# Substitutions in a minibinder against type III pantothenate kinase

A phenylalanine lies on a strand of type III pantothenate kinase from Erysipelothrix, beside a helix bearing both hydrophobic and charged residues. This strand and helix form the site for a 94-residue minibinder.

Target sequence: MMNRLVISIGNTHTRWGFMHNGILKQFKIANVETVETVNRAITDSTTNFLTRFDSIKIASVVPSRTDHQIHLLEMFYLSAVDQVRLNDLQKVDFTAYEGLGIDRALIVHEVYRTTEDAAMVIDFGTAMTVNVVDKTGVFVGGTIVPGHQAMLNAMHISTAALPELLPECTPHDWLGDTTQSAMQSGTAFMIASYVNSLITTMATRFMPLSVVATGGGYKSIHSLVTANIEVIDDLILRSLLNYDAE

Starting binder: SEYDKVLVFVDEDGDTHFVYINGDGDVFVSLEDAETGDFEIYFLNERELRRFLDSLVENYPEVYDILRDYLAEHGDSDSAEDTLDIFRDVLARH

Predicted complex (target, then binder):
Amino acid sequence: MMNRLVISIGNTHTRWGFMHNGILKQFKIANVETVETVNRAITDSTTNFLTRFDSIKIASVVPSRTDHQIHLLEMFYLSAVDQVRLNDLQKVDFTAYEGLGIDRALIVHEVYRTTEDAAMVIDFGTAMTVNVVDKTGVFVGGTIVPGHQAMLNAMHISTAALPELLPECTPHDWLGDTTQSAMQSGTAFMIASYVNSLITTMATRFMPLSVVATGGGYKSIHSLVTANIEVIDDLILRSLLNYDAE
Amino acid sequence: SEYDKVLVFVDEDGDTHFVYINGDGDVFVSLEDAETGDFEIYFLNERELRRFLDSLVENYPEVYDILRDYLAEHGDSDSAEDTLDIFRDVLARH
């Protein structure tokens, strides 16, 4: 069995993943320059045996850090690292969309690869993205808005008085009675209302439609989402593990 | 320099903390989520270290003592002494 290490370099975090005893292990890191220390954490967390990797695949949306991270990985593991590109993702036709990020391509590709039918993938990441593939495997487009934390940050950065906040889990009222609760309710309901309308509209247009959520920001609004959505939090890592499977 | 895994503890939510310190007093934590089994790795800057130590003094004082004593015994630089000063500052506030 090939032992593949997969790495996704995002704007906020880097994720490492690999299969261990049939289970996908993932590690989320804020700092990408620490290959040795991440490997130490992996070894200690998996019963103190260093896993050798036969293949290393990386996807990145941060070009300024990518080459350096590849170099560190190659030097530490003494193995070539392959950067996954859009044209490596052969189950979906992305040609109608200009400038699609590899992260958006990977997640929608994995859902289409497994369902072979129309799919909408919503990534609740740093940016919240919507990604739609039709039943014929054509990527038809999507949307990008600020993620929940980014919305709250923008209000703090752009004003004198609005506080720095983290998203709270699910507000219980549309209207806040303090500045903090007003910010929490307004952002949570704006996101959830869009998601609810989007799912209803797209389900009519693409029937049947698989709807999948990924990304850490889903937790803060999930109870406000009325549709039944499959949550696959390790979706980008699954894609990196499987994109080239027959 | 090399990190040592100084201790492992489970918090009230069932999440497991793997705490690492090197001879310079740099600290990182690998946190296993009890529900998902997924890990997050945190390299603690000074503000994050102070918050972490505040929580330890209040909620897990034995863990605080073990980390302080480890660094006092194995720290080998001016940076390690600066980190020990942070431990003392945090404790004094409690």
């Amino acid at each position: 069995m090939m032992n593949r290490l997969v790495i996704s370099i995002g704007n906020t975090h880097t994720r490492w993943g690999f299969m261990h005893n049939g289970i996908l292990k993932q590690f989320k890191i804020a700092n990408v320059e620490t290959v040795e220390t991440v490997n130490r954490a992996i070894t200690d967390s998996t019963t103190n045996f260093l896993t050798r990797f036969d293949s290393i695949k990386i996807a990145s949306v941060v070009p300024s850090r990518t080459d350096h991270q590849i170099h560190l990985l190659e030097m530490f593991y003494l193995s070539a690292v392959d950067q996954v590109r859009l044209n490596d993702l052969q189950k979906v036709d992305f040609t109608a969309y200009e400038g699609l990020g590899i992260d958006r391509a990977l997640i929608v590709h994995e859902v289409y690869r497994t369902t072979e039918d129309a799919a909408m993938v919503i990534d609740f990441g740093t940016a919240m993205t919507v990604n739609v593939v039709d039943k014929t495997g054509v990527f038809v487009g999507g949307t990008i808005v600020p993620g929940h934390q980014a919305m709250l940050n923008a209000m703090h950065i752009s004003t004198a008085a609005l506080p720095e906040l983290l998203p709270e889990c699910t507000p219980h009222d549309w209207l806040g009675d303090t500045t903090q609760s007003a910010m929490q309710s307004g952002t949570a309901f704006m996101i959830a209302s869009y998601v609810n309308s989007l799912i209803t509209t797209m389900a009519t247009r693409f029937m049947p439609l698989s709807v999948v959520a990924t990304g850490g920001g889903y937790k803060s609004i999930h109870s406000l989402v009325t549709a039944n959505i499959e949550v696959i939090d390790d979706l980008i890592l699954r894609s990196l593990l499987n994109y080239d499977a027959e | 320099s090399e990190y040592d895994k100084v201790l492992v503890f489970v918090d009230e939510d069932g999440d497991t903390h793997f705490v690492y310190i090197n001879g310079d007093g740099d600290v990182f934590v690998s946190l296993e989520d009890a529900e998902t089994g997924d890990f997050e790795i945190y390299f603690l800057n000074e503000r994050e270290l102070r918050r972490f130590l505040d929580s330890l003094v209040e909620n897990y004082p034995e863990v605080y003592d073990i980390l302080r004593d480890y660094l006092a015994e194995h720290g080998d630089s001016d940076s390690a002494e600066d980190t020990l000063d942070i431990f003392r500052d945090v404790l004094a506030r409690h």

All structures and changes in binding here come from computation, not measurement.

The binder's fourth strand pairs with the target strand, placing binder Phe39 and Ile41 against that phenylalanine, Phe27. Binder Tyr3, Tyr20 and Phe28 meet the helix. Each variant is built from and compared with the template, the best binder so far.

## Ile41Asp

The Ile41Asp variant's predicted affinity for the target decreases sharply. Ile41 nestles among target Phe27, Ile29, Val38 and Ala41, while its backbone hydrogen-bonds to target Lys28. With aspartate, no reliable complex emerges, probably because burying a charge among these nonpolar groups is costly.

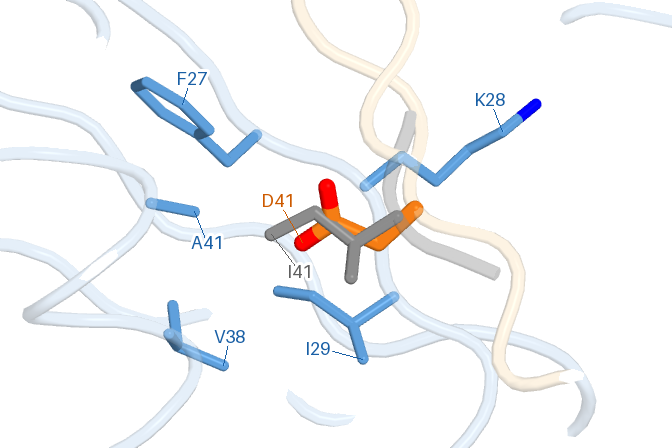
Ile41Asp overlaid on the template's pose, with the old side chain gray, the new one orange, and target Phe27, Ile29, Val38 and Ala41 blue. These views use one predicted model apiece and draw its polar contacts as dashes; the text counts only contacts that most of the models share.

## Phe43Val

Carrying Phe43Val, the binder forms a much stronger predicted interaction than the template does. On the fourth strand, phenylalanine touches target Ile29, Thr34 and Thr37, whereas valine keeps only Thr37. However, binder Tyr3 gains contact with target Glu36, and binder Phe28 with target Arg40, suggesting that the binder settles better against the helix. This variant becomes the template.

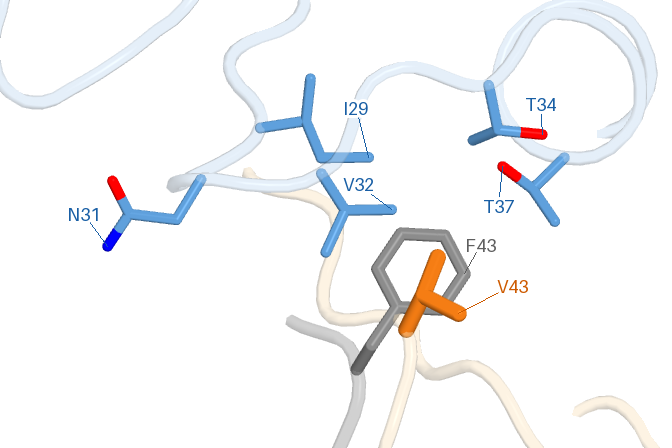
Phe43Val beside target Ile29, Thr34 and Thr37.

## Ser30Ile

Against the target, Ser30Ile is predicted to make a far worse binder. Ser30, on the third strand, only grazes target Ala41, yet isoleucine leaves the binder without a dependable placement. There may be too little room for a larger, branched side chain.

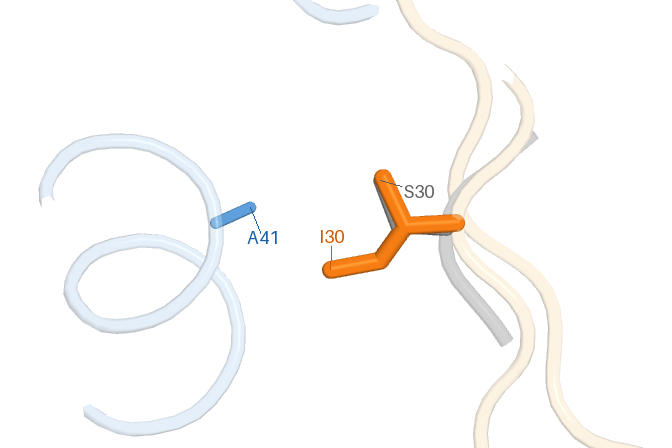
Ser30Ile beside target Ala41.

## Ile41Asp on the Val43 template

One would expect this Ile41Asp variant to bind far more weakly than the template. Isoleucine's hydrophobic contacts again give way to an uncertain pose, so valine at binder position 43 does not appear to make the charge tolerable.

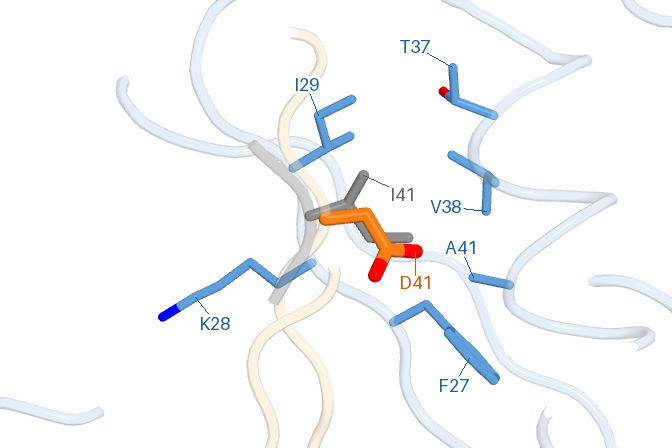
Ile41Asp overlaid on the template's pose, among target Phe27, Ile29, Val38 and Ala41.

## Asp4Asn, Glu40Arg and Val43Leu

From what the model says, combining Asp4Asn, Glu40Arg and Val43Leu likely diminishes binding greatly. In the template, Asp4 brushes target Arg40, Glu40 forms a salt bridge with target Lys28, and Val43 rests on target Thr37. The variant has no convincing pose. Arginine facing lysine suggests repulsion, but its effect cannot be separated from the other two.

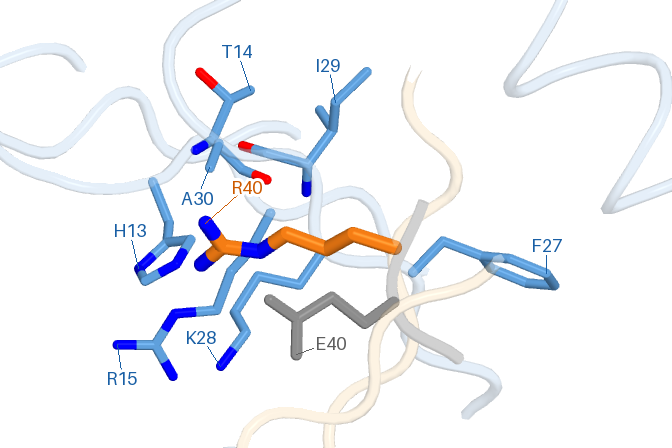
Glu40Arg overlaid on the template's pose, near target Arg15 and Lys28.

## Asp4Gln, Phe39Asp and Glu40Asp

With Asp4Gln, Phe39Asp and Glu40Asp, computed affinity falls steeply, and no clear binding arrangement remains. The binder gives up the ring that lies against target Phe27 and Ser45, shortens the acid that reaches target Lys28, and loses a charge near target Arg40. Any of these could contribute.

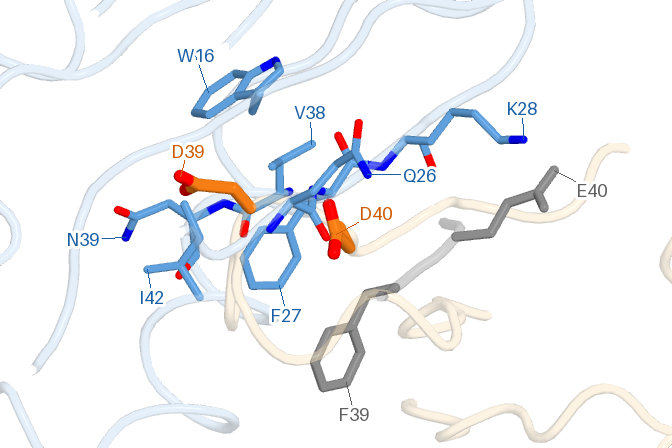
Phe39Asp and Glu40Asp overlaid on the template's pose, along target Gln26, Phe27 and Lys28.

## Phe28Leu

Carrying Phe28Leu, the binder forms a much weaker modelled interaction than the template does. The third-strand phenylalanine presses on target Thr37 and Arg40, while leucine only skims target Val32, Thr37 and Ala41. The binder shifts, gaining backbone hydrogen bonds to target Ala30 and Asn31 and a contact with Ser45, but losing packing on Glu36, Val38 and Arg40. The broad ring may hold the binder in position against the helix.

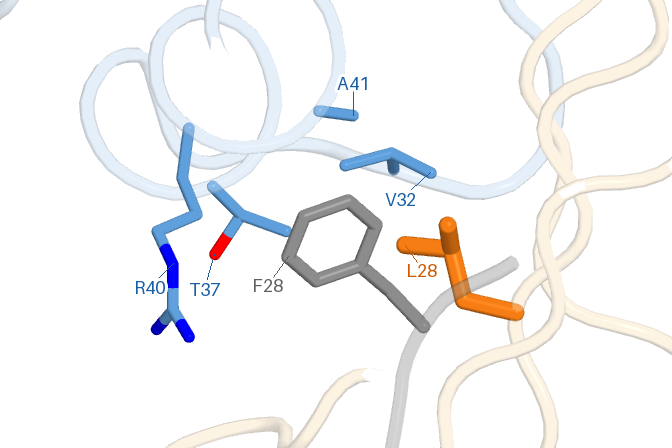
Phe28Leu with target Val32, Thr37, Arg40 and Ala41.

## Tyr3Lys, Asp38Ser and Glu40Lys

Together, Tyr3Lys, Asp38Ser and Glu40Lys make for a far worse binder in the prediction. In the template, Tyr3 lies on target Glu36 and Thr37, Asp38 hydrogen-bonds to target Gln26, and Glu40 pairs with target Lys28. The variant cannot be placed reliably. Charge reversal at binder position 40 is again a suspect, though again not isolated.

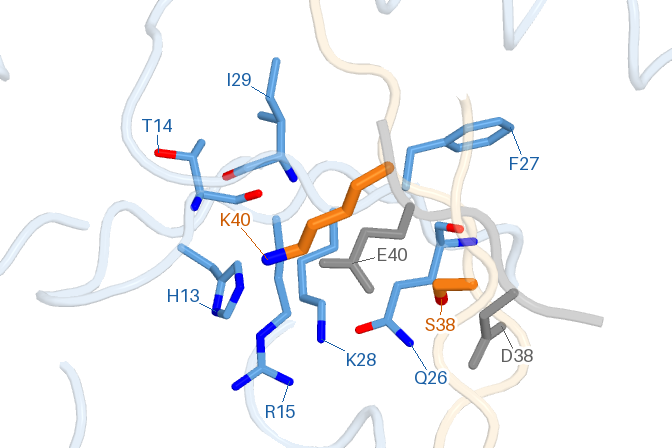
Asp38Ser and Glu40Lys overlaid on the template's pose, near target Gln26 and Lys28.

## Ser1Asp

One would expect the Ser1Asp variant to bind much more weakly than the template. The terminal serine hardly meets target Glu36, but aspartate puts a like charge close to it. The binder moves, losing the packing of its Tyr3 on target Glu36 and its Val43 on target Thr37. Repulsion plausibly drives the movement.

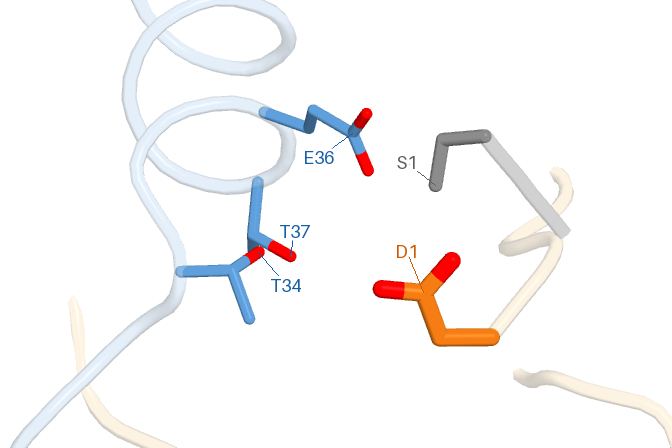
Ser1Asp near target Thr34, Glu36 and Thr37, with the template overlaid on the new pose.

## Asp4Glu

According to the model, Asp4Glu likely enhances binding. Either acid on the first strand makes only glancing contact with target Arg40. Elsewhere, binder Lys5 gains a salt bridge to target Asp44, while binder Ile41 loses contact with target Val38. The benefit may therefore be indirect. This variant becomes the template.

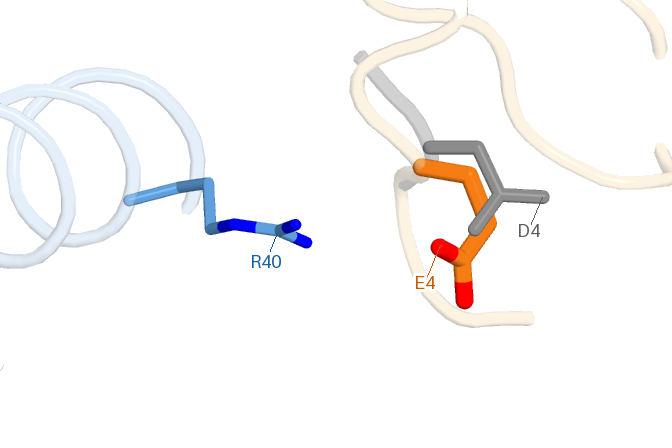
Asp4Glu beside target Arg40.

## Leu31Thr, Asp38Asn and Val43Tyr

With Leu31Thr, Asp38Asn and Val43Tyr, predicted affinity increases. Binder position 31 has no lasting target contact before or after. Asn38 stays against target Gln26 but lacks aspartate's hydrogen bond. Tyr43 reaches beyond valine's footprint to cover target Ile29, Asn31, Val32 and Thr37, hydrogen-bonding to Thr37 and, through the backbone, to Asn31.

Among other adjustments, binder Phe18 gains contact with target Ser45, and binder Lys5 trades its salt bridge for packing on target Asp44. Tyrosine looks influential, but this variant alone cannot assign credit. All three substitutions enter the template.

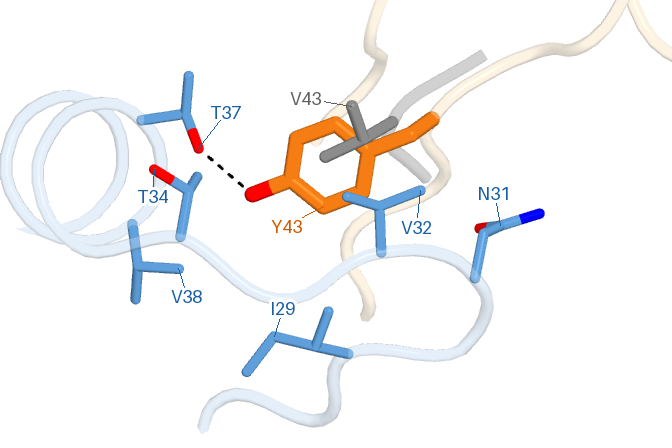
Val43Tyr among target Ile29, Asn31, Val32 and Thr37.

## Tyr43Gly

Carrying Tyr43Gly, the binder forms a far weaker predicted interaction than the template does. Glycine keeps the backbone hydrogen bond to target Asn31 and adds one with target Ala30, but all of tyrosine's side-chain contacts vanish. Backbone bonding apparently cannot replace them, and glycine may also loosen the strand.

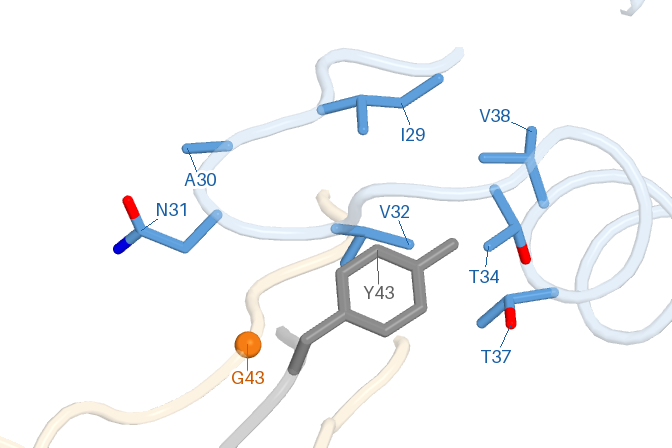
Tyr43Gly among target Ile29, Ala30, Asn31, Val32 and Thr37.

## Lys5Gln

Against the target, Lys5Gln is expected to make a worse binder. The first-strand lysine lies against target Asp44, and glutamine hydrogen-bonds to it instead. A neutral bond probably does not repay the lost attraction between opposite charges.

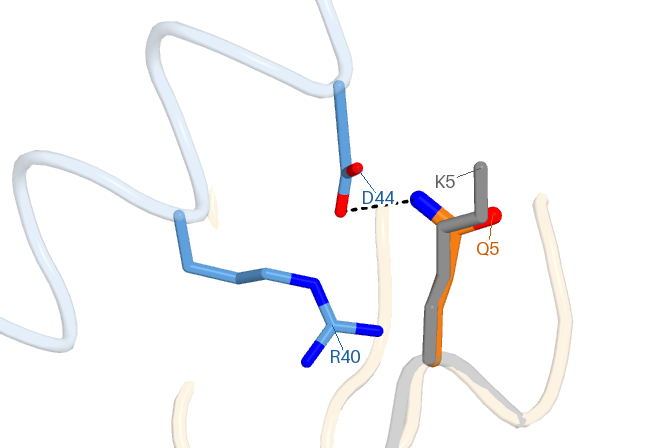
Lys5Gln near target Arg40 and Asp44.

## Glu4Leu

One would expect the Glu4Leu variant to bind more weakly than the template. Both side chains scarcely reach target Arg40, so contacts do not explain the difference. Longer-range attraction between glutamate and arginine is one possibility.

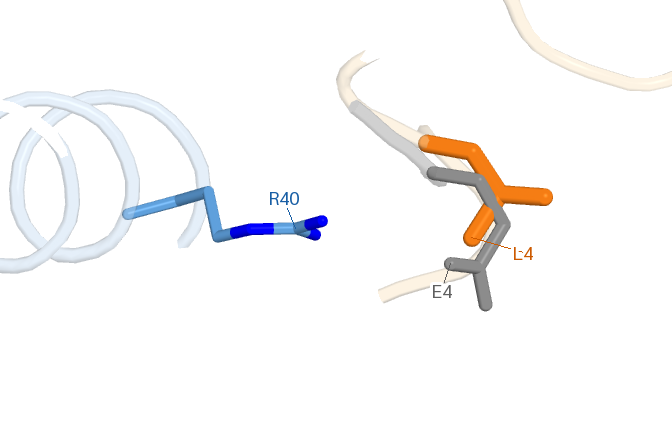
Glu4Leu beside target Arg40.

## Tyr43Val

From what the model says, Tyr43Val likely diminishes binding. Valine merely brushes target Ile29 and Thr37 and lacks tyrosine's hydrogen bonds. Binder Lys5 and Phe18 also lose their packing on the helix. Because binder Thr31 and Asn38 remain, this reversal isolates a contribution from tyrosine.

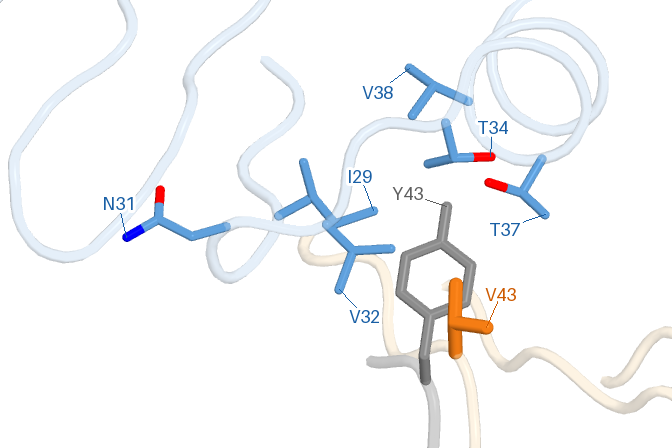
Tyr43Val among target Ile29, Asn31, Val32 and Thr37.

## Lys5Pro

The Lys5Pro variant's computed affinity decreases greatly, and no trustworthy complex forms in the model. Proline removes the charge beside target Asp44, as glutamine does, but also lacks a backbone amide hydrogen. Distortion of the first strand could explain its heavier penalty.

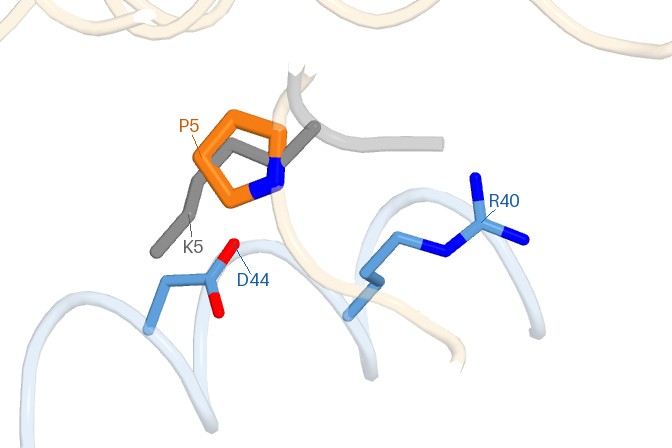
Lys5Pro near target Arg40 and Asp44.

## Asp4Glu, Leu31Thr, Asp38Asn and Phe43Tyr together

The best design carries these four substitutions and is predicted to bind far better than the start, with a confidently modelled interface.

Final binder: SEYEKVLVFVDEDGDTHFVYINGDGDVFVSTEDAETGNFEIYYLNERELRRFLDSLVENYPEVYDILRDYLAEHGDSDSAEDTLDIFRDVLARH

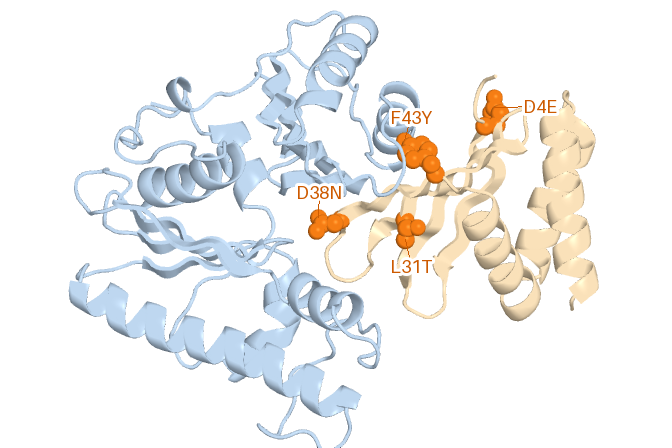
The final complex, with the target pale blue, the binder pale orange, and side chains that differ from the start as orange spheres.

The predictions favor a binder strand that pairs with the target's strand and presents hydrophobic Ile41 to the patch around target Phe27. Aromatic Phe39 and acidic Glu40 support this pairing, although neither is varied alone. At binder position 43, tyrosine offers both packing and hydrogen bonding. A ring alone seems insufficient, since valine outperforms phenylalanine.

Facing the target helix, the predictions favor a binder with aromatic Phe28, small Ser30, acidic Glu4 near target Arg40, and basic Lys5 beside target Asp44, while Tyr3 and Tyr20 supply further contacts. They disfavor aspartate at binder positions 1 and 41, bulk at 30, glycine at 43, proline at 5 and, less certainly, a positive charge facing target Lys28.